Side-chain changes in a minibinder against a phage helix-turn-helix protein

The target is a helix-turn-helix DNA-binding domain protein from unclassified Caudoviricetes, possibly one domain of the full protein: MKEKNVQKSTTPTRSEPTDLTYAVGLRVRALRERAGMTQVELASAVGYKDGTSITFIEQGRNNIKPDVLLLLCTALGTSPNELFGWDEGKK

The starting design is a minibinder of 90 residues: MRKLSLQAQIAKMFMKMQAEERGDEQARRIVELIERFQKAEGEELKKVAFELFEFYESLGKAPLGMYYMMNVVLDEAEEVLKELEAEEAQ

In silico complex, binder last:
Amino acid sequence: MKEKNVQKSTTPTRSEPTDLTYAVGLRVRALRERAGMTQVELASAVGYKDGTSITFIEQGRNNIKPDVLLLLCTALGTSPNELFGWDEGKK
Amino acid sequence: MRKLSLQAQIAKMFMKMQAEERGDEQARRIVELIERFQKAEGEELKKVAFELFEFYESLGKAPLGMYYMMNVVLDEAEEVLKELEAEEAQ
């Protein structure tokens, strides 16, 4: 059968995880509150101009670029494993 | 060997850390697939890009970070596929 699929050009389908951004945003908020930081303080620590970007991230409205995620881990005193839920073992 | 974007390089680094430090077998497999993507050209490039999408769809229950970083890599693979498609349409 010819693979010329009209519904998509040659780009494969990618499922959109509808709650992924919300899940990460909730983790960022929880860790920020644990660190005793305001959204403005966290924004400043990662180089944002004000707290709006942090608000949007925590609400699941914006994705976080990996380089910003590194800065967030440093500012929040956490690890990528904790932020992303890779640390599921006994520790 | 193609140069990954900064964001994709960081995403690969995170997954490599999981493979090496935690023995995460899914992460090890995806790092190998990304390395094939970096080396591939022509039809192999298209094939590996499709394999990246197939791997993503097969993750099932995986850490949030795996999904998050895979989306960064897939963005790059999608850009490559769009460029290849545009060249073929000329």

The site combines an extended target loop, from Ser9 to Pro17, with a helical surface bearing the nonpolar Leu20, Pro66 and Phe84. The target's Asp67, Asn81 and Trp86 also belong to it. The binder's first helix meets the helical surface, its third follows the loop, and its fourth touches both. Nothing here is measured in a laboratory: structures and outcomes alike are computed predictions. Each variant is compared with the baseline, the best design up to that point.

The first variant has histidine in place of Lys82, a fourth-helix residue that only grazes target Thr11. In simulations of the complex, it is predicted to bind about as favorably as the baseline, and it is not kept. Histidine makes the same marginal contact, which suggests that little depends on this position.

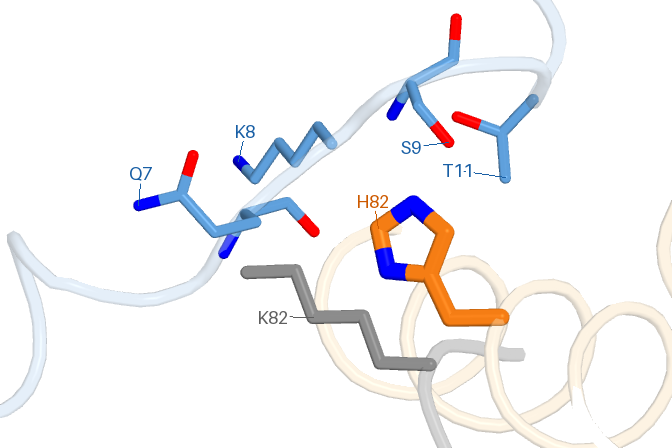
Histidine (new, orange) in place of Lys82 (old, gray), with target Gln7, Lys8, Ser9 and Thr11 in blue. Throughout, dashed lines are the polar contacts of just the one model drawn; only those that persist from model to model count as bonds in the text.

In the binder's first helix, Gln7 lies against target Lys65, Pro66 and Asp67, hydrogen-bonding to both the backbone and side chain of Asp67. If we introduce leucine in its place, the prediction is looser binding, so glutamine stays. No reliable bound arrangement emerges, but leucine cannot form those hydrogen bonds and presumably offers too little in exchange.

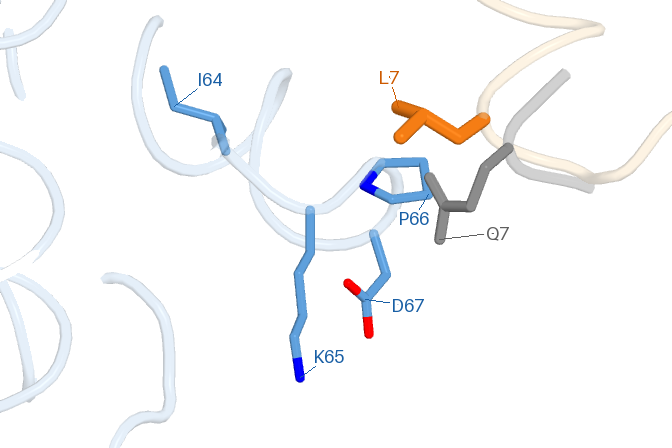
Leucine in place of Gln7, with target Ile64 through Asp67.

Isoleucine in place of Met69 alters a fourth-helix residue resting on target Pro66 and Phe84. Predicted binding stays level, and methionine is retained. Isoleucine only brushes Phe84, and binder Tyr68 loses target Val24 and Leu69. A new contact between binder Met15 and target Trp86 may offset these losses.

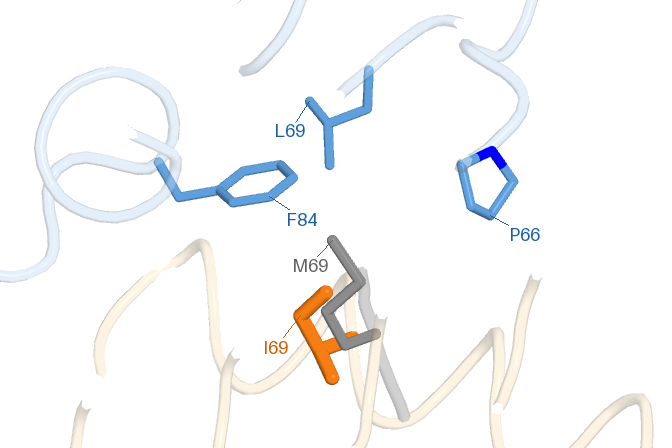
Isoleucine in place of Met69, with target Pro66, Leu69 and Phe84.

Valine in place of Tyr68 removes a fourth-helix ring that touches target Leu20, Val24, Ile64, Leu69 and Phe84 and hydrogen-bonds to the Ile64 backbone. As modelled, this probably makes no difference to binding, and the baseline stands. Valine reaches only Leu20. Elsewhere, binder Asp24 gains a hydrogen bond to target Trp86, while binder Arg22 trades its salt bridge with target Asp87 for simple contact. These changes do not readily explain the tolerance.

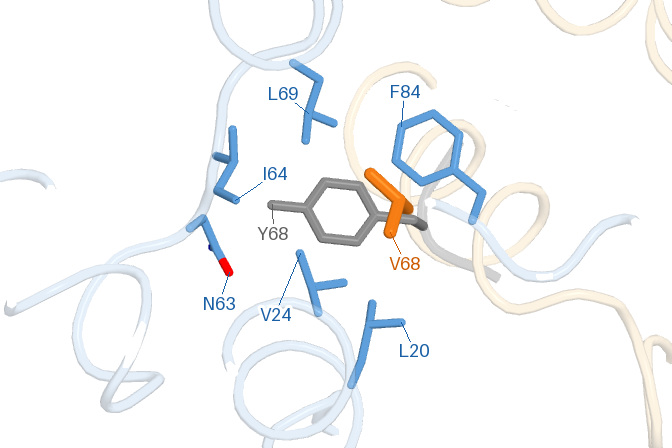
Valine in place of Tyr68, with target Leu20, Val24, Ile64, Leu69 and Phe84.

Tryptophan in place of Gln7 again removes the amide bonded to target Asp67. Here the computed call is flat binding, and glutamine remains. The ring lies on target Ile64 and Pro66, while binder Leu6 and Met15 pick up target Pro66 and Trp86, respectively. This packing may repay the lost hydrogen bonds, although binder Ile10 and Phe14 both leave target Leu70.

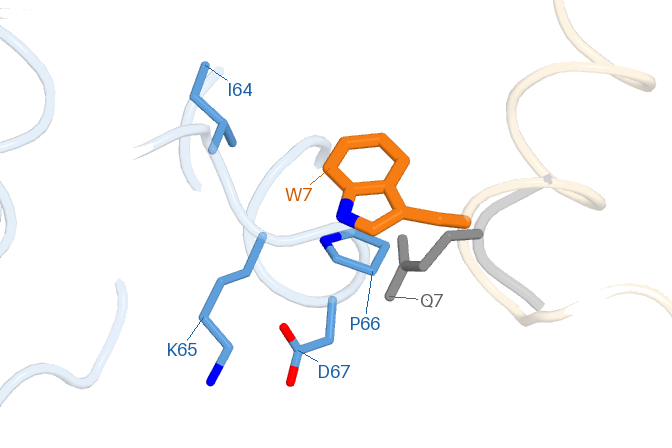
Tryptophan in place of Gln7, with target Ile64 through Asp67.

Asparagine in place of Gln18 shortens a first-helix side chain that hydrogen-bonds to target Asn81 and leans on target Trp86. This variant is predicted to bind more strongly and becomes the baseline. Both interactions persist, so the contacts alone do not explain the gain. The shorter amide may lose less freedom on binding.

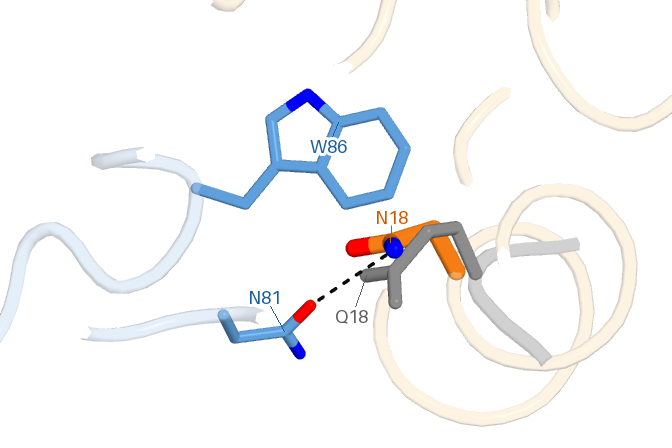
Asparagine in place of Gln18, with target Asn81 and Trp86.

The next variant combines methionine in place of Phe14, alanine in place of Gly65 and phenylalanine in place of Tyr68. In the baseline, first-helix Phe14 covers target Leu70, Pro80 and Phe84, fourth-helix Gly65 skims target Phe84 and Trp86, and Tyr68 bonds to the target's Ile64 backbone. In simulations, the variant is predicted to bind far less favorably, and it is discarded. Its placement on the target is uncertain. Lost aromatic packing, crowding by alanine and the missing hydroxyl could each contribute.

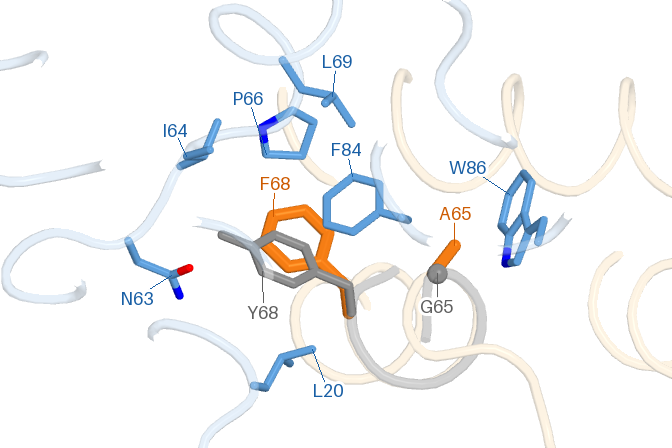
Phenylalanine in place of Tyr68 and alanine in place of Gly65, with target Leu20, Ile64, Phe84 and Trp86.

In the binder's third helix, Phe50 rests on target Pro12. If we introduce tryptophan in its place, we expect steady binding, and the baseline is unchanged. The larger ring adds target Thr11, and binder Tyr67 reaches target Pro17, but these contacts apparently add little.

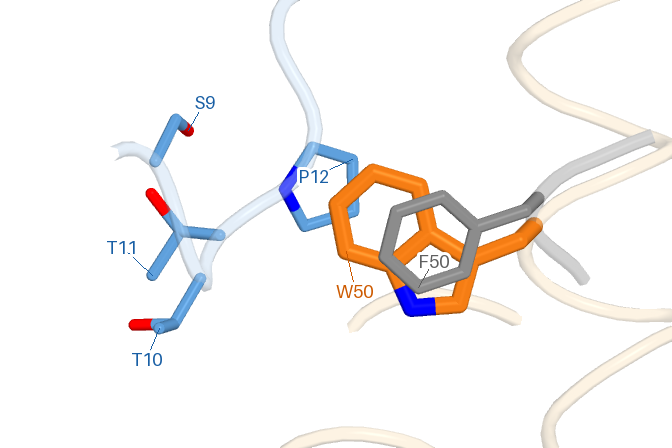
Tryptophan in place of Phe50, with target Ser9 through Pro12.

Aspartate in place of Leu74 puts a charge where the fourth helix lies against target Arg14. Given this mutation, predicted binding drops, and leucine is kept. The complex cannot be modelled with confidence. Although an acid beside arginine looks attractive, the position may instead need a nonpolar surface for the arginine's hydrocarbon stem.

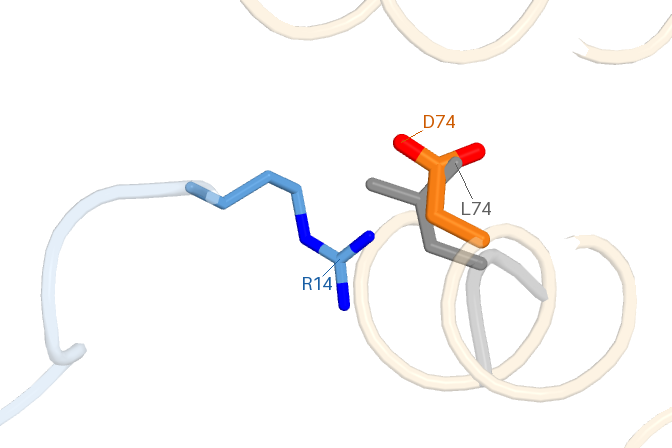
Aspartate in place of Leu74, with target Arg14.

Another variant carries asparagine in place of Phe14, phenylalanine in place of Tyr68 and alanine in place of Asn71. Of these binder residues, Phe14 covers the patch around target Pro80, while Tyr68 and its fourth-helix neighbor Asn71 hydrogen-bond to target Ile64 and Arg14, respectively. The combination is predicted to impair binding severely and is dropped. No dependable structure results, and no mutation can be singled out. Both this and the earlier triple variant alter Phe14 and Tyr68, but the tolerance of valine at 68 casts somewhat more suspicion on losing Phe14.

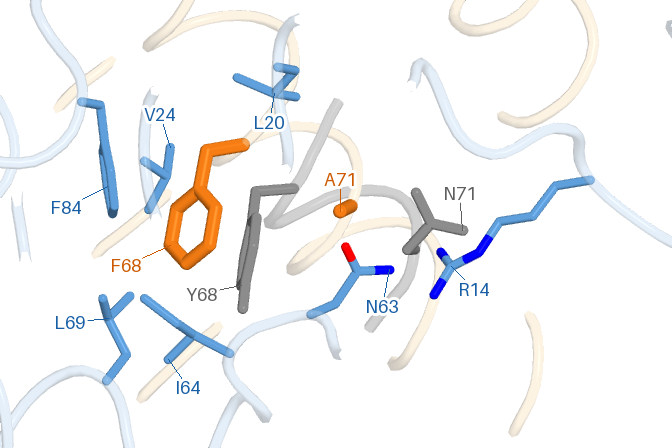
Phenylalanine in place of Tyr68 and alanine in place of Asn71, with target Arg14, Leu20, Ile64 and Phe84.

Arginine in place of Gln26 is next combined with tryptophan in place of Phe50 and asparagine in place of Glu57. Gln26, in the second helix, has no persistent target contact; in the third, Phe50 touches target Pro12 and Glu57 hydrogen-bonds to target Ser15. The computed call is that binding is sharply up, and all three mutations enter the baseline.

Arg26 still has no persistent partner, and Trp50 touches target Thr10 and Pro12. Asn57 hydrogen-bonds to the target backbone at Thr13 and Ser15 and lies against Arg14, while binder Tyr56 and Tyr67 newly engage target Glu16. An amide both donates and accepts hydrogen bonds, which plausibly suits an exposed backbone, but the contribution of Asn57 is not isolated.

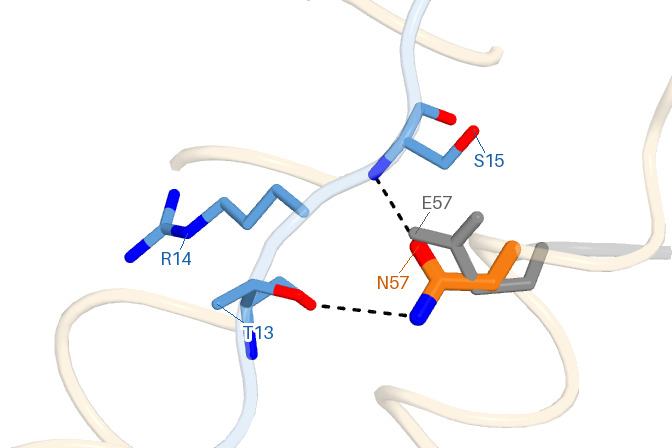
Asparagine in place of Glu57, with target Thr13, Arg14 and Ser15.

Asparagine in place of Gln7 shortens the amide that spans target Lys65 to Asp67. This variant is expected to bind much less strongly and is set aside. Asparagine keeps Pro66 and the bond to the Asp67 backbone, but loses Lys65 and the bond to the Asp67 side chain. It seems to have neither glutamine's reach nor tryptophan's compensating surface.

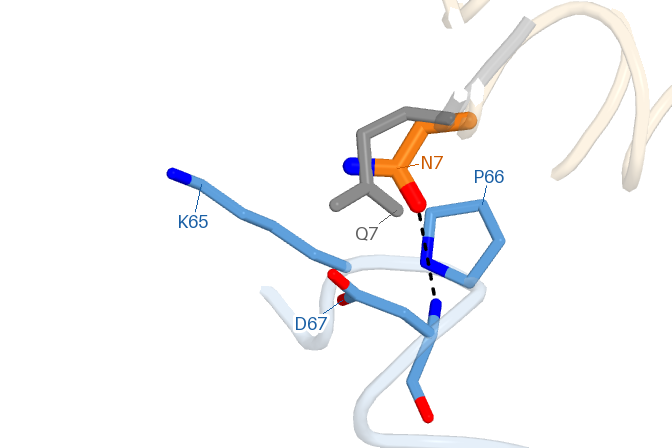
Asparagine in place of Gln7, with target Lys65, Pro66 and Asp67.

Histidine in place of Phe53 changes a third-helix ring lying against target Pro12 and Arg14. In simulations, this variant is predicted to bind more favorably, and it is carried forward. Histidine contacts target Thr11 and Pro12, while binder Leu81 loses Pro12. A smaller, more polar ring may better suit this threonine-rich loop.

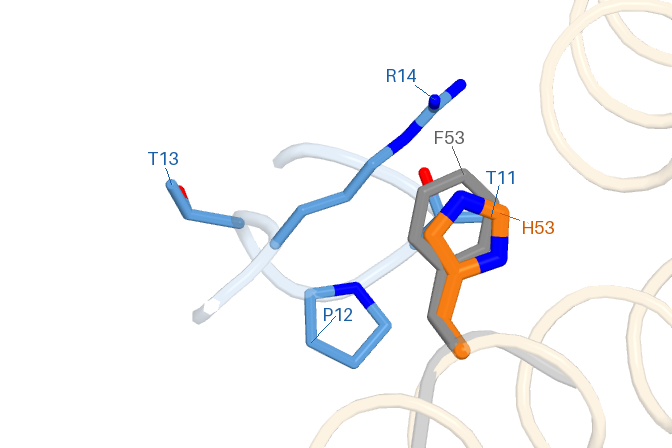
Histidine in place of Phe53, with target Thr11 through Arg14.

Binder Asn57 holds the target loop's backbone, while in the fourth helix Leu64 touches target Leu20 and Ala23, and Met69 touches target Pro66 and Phe84. If we introduce histidine in place of Asn57, lysine in place of Leu64 and phenylalanine in place of Met69, the prediction is far looser binding, and none is kept. The binder shifts on the target. His57 touches Arg14 without the backbone bonds, Lys64 adds Phe84, and Phe69 moves to target Leu69 and Pro80. The lost bonds, a charge on a nonpolar surface and the bulkier ring are all possible causes.

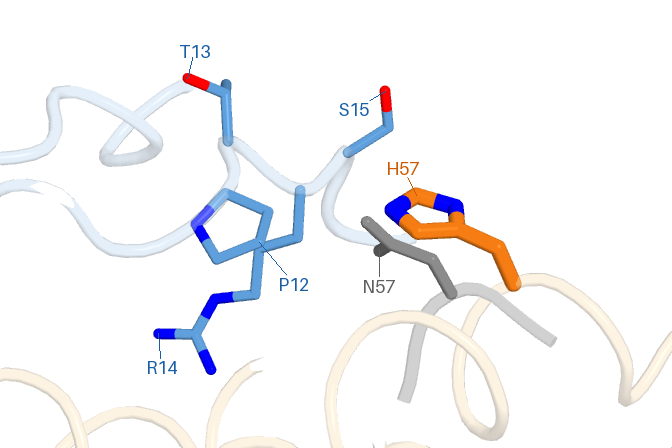
Histidine in place of Asn57, with target Pro12 through Ser15.

Aspartate in place of Glu78 shortens a fourth-helix acid that forms a salt bridge with target Arg14. Given this mutation, predicted binding drops steeply, so glutamate stays. The bridge survives, but distant binder Phe14 exchanges target Phe84 and Trp86 for Leu70, and binder Asp24 switches from packing to hydrogen bonding at Trp86. Keeping the bridge with a shorter arm may strain the wider fit, though the contacts hardly explain so large a loss.

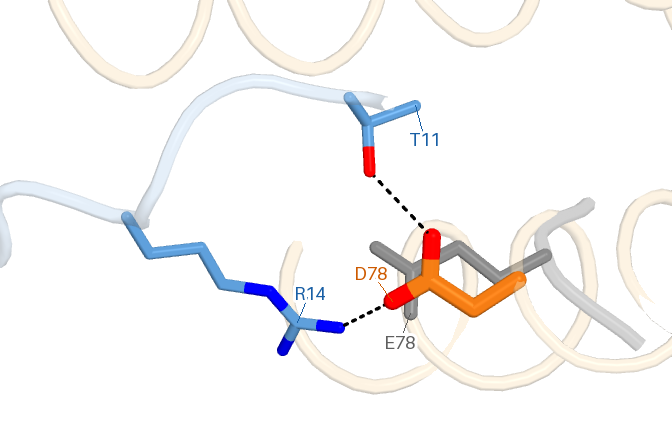
Aspartate in place of Glu78, with target Thr11 and Arg14.

Phenylalanine in place of Trp50 restores the original residue where tryptophan now covers target Thr10, Thr11 and Pro12. As modelled, the reversal probably makes no difference to binding, and tryptophan remains. Phenylalanine touches only Pro12, suggesting that this contact suffices and that the earlier joint gain owes little to tryptophan.

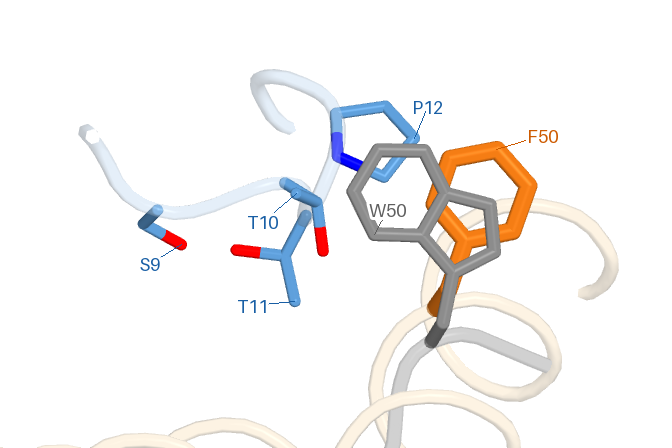
Phenylalanine in place of Trp50, with target Ser9 through Pro12.

The best design overall carries Asn18, Arg26, Trp50, His53 and Asn57. Its interface is modelled with confidence, and it is predicted to bind far better than the starting design. Its sequence is: MRKLSLQAQIAKMFMKMNAEERGDERARRIVELIERFQKAEGEELKKVAWELHEFYNSLGKAPLGMYYMMNVVLDEAEEVLKELEAEEAQ

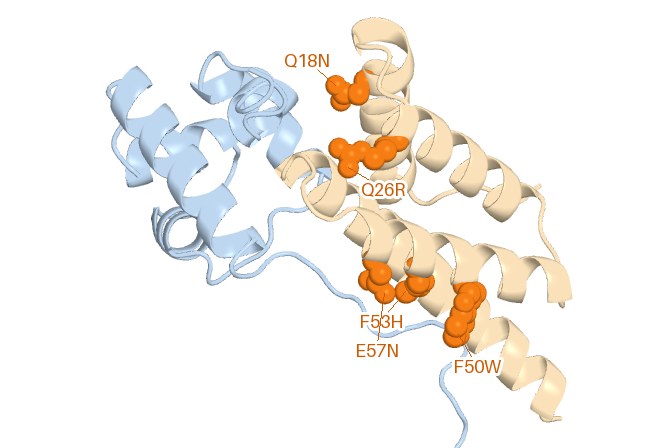
The whole final complex, with the target in pale blue, the binder in pale orange and the side chains that differ from the start as orange spheres.

Along the target loop, the predictions favor a binder with histidine at 53, either phenylalanine or tryptophan at 50 and, less certainly, asparagine at 57 to pair with the backbone. Around target Arg14, they favor nonpolar Leu74 and the full reach of Glu78, and disfavor aspartate at either position. Binder Asn71 and Asp75 also hold this arginine, but neither is tested alone.

On the helical surface, the predictions favor amides of matched length: glutamine at binder position 7 for target Asp67, and asparagine at 18 for target Asn81. Position 7 tolerates tryptophan, whereas leucine and asparagine are best avoided. Binder Phe14, Leu64, Tyr68 and Met69 supply nonpolar packing. Valine at 68 and isoleucine at 69 are each tolerated, but every combination tried that alters two of these four residues is predicted to bind far more weakly.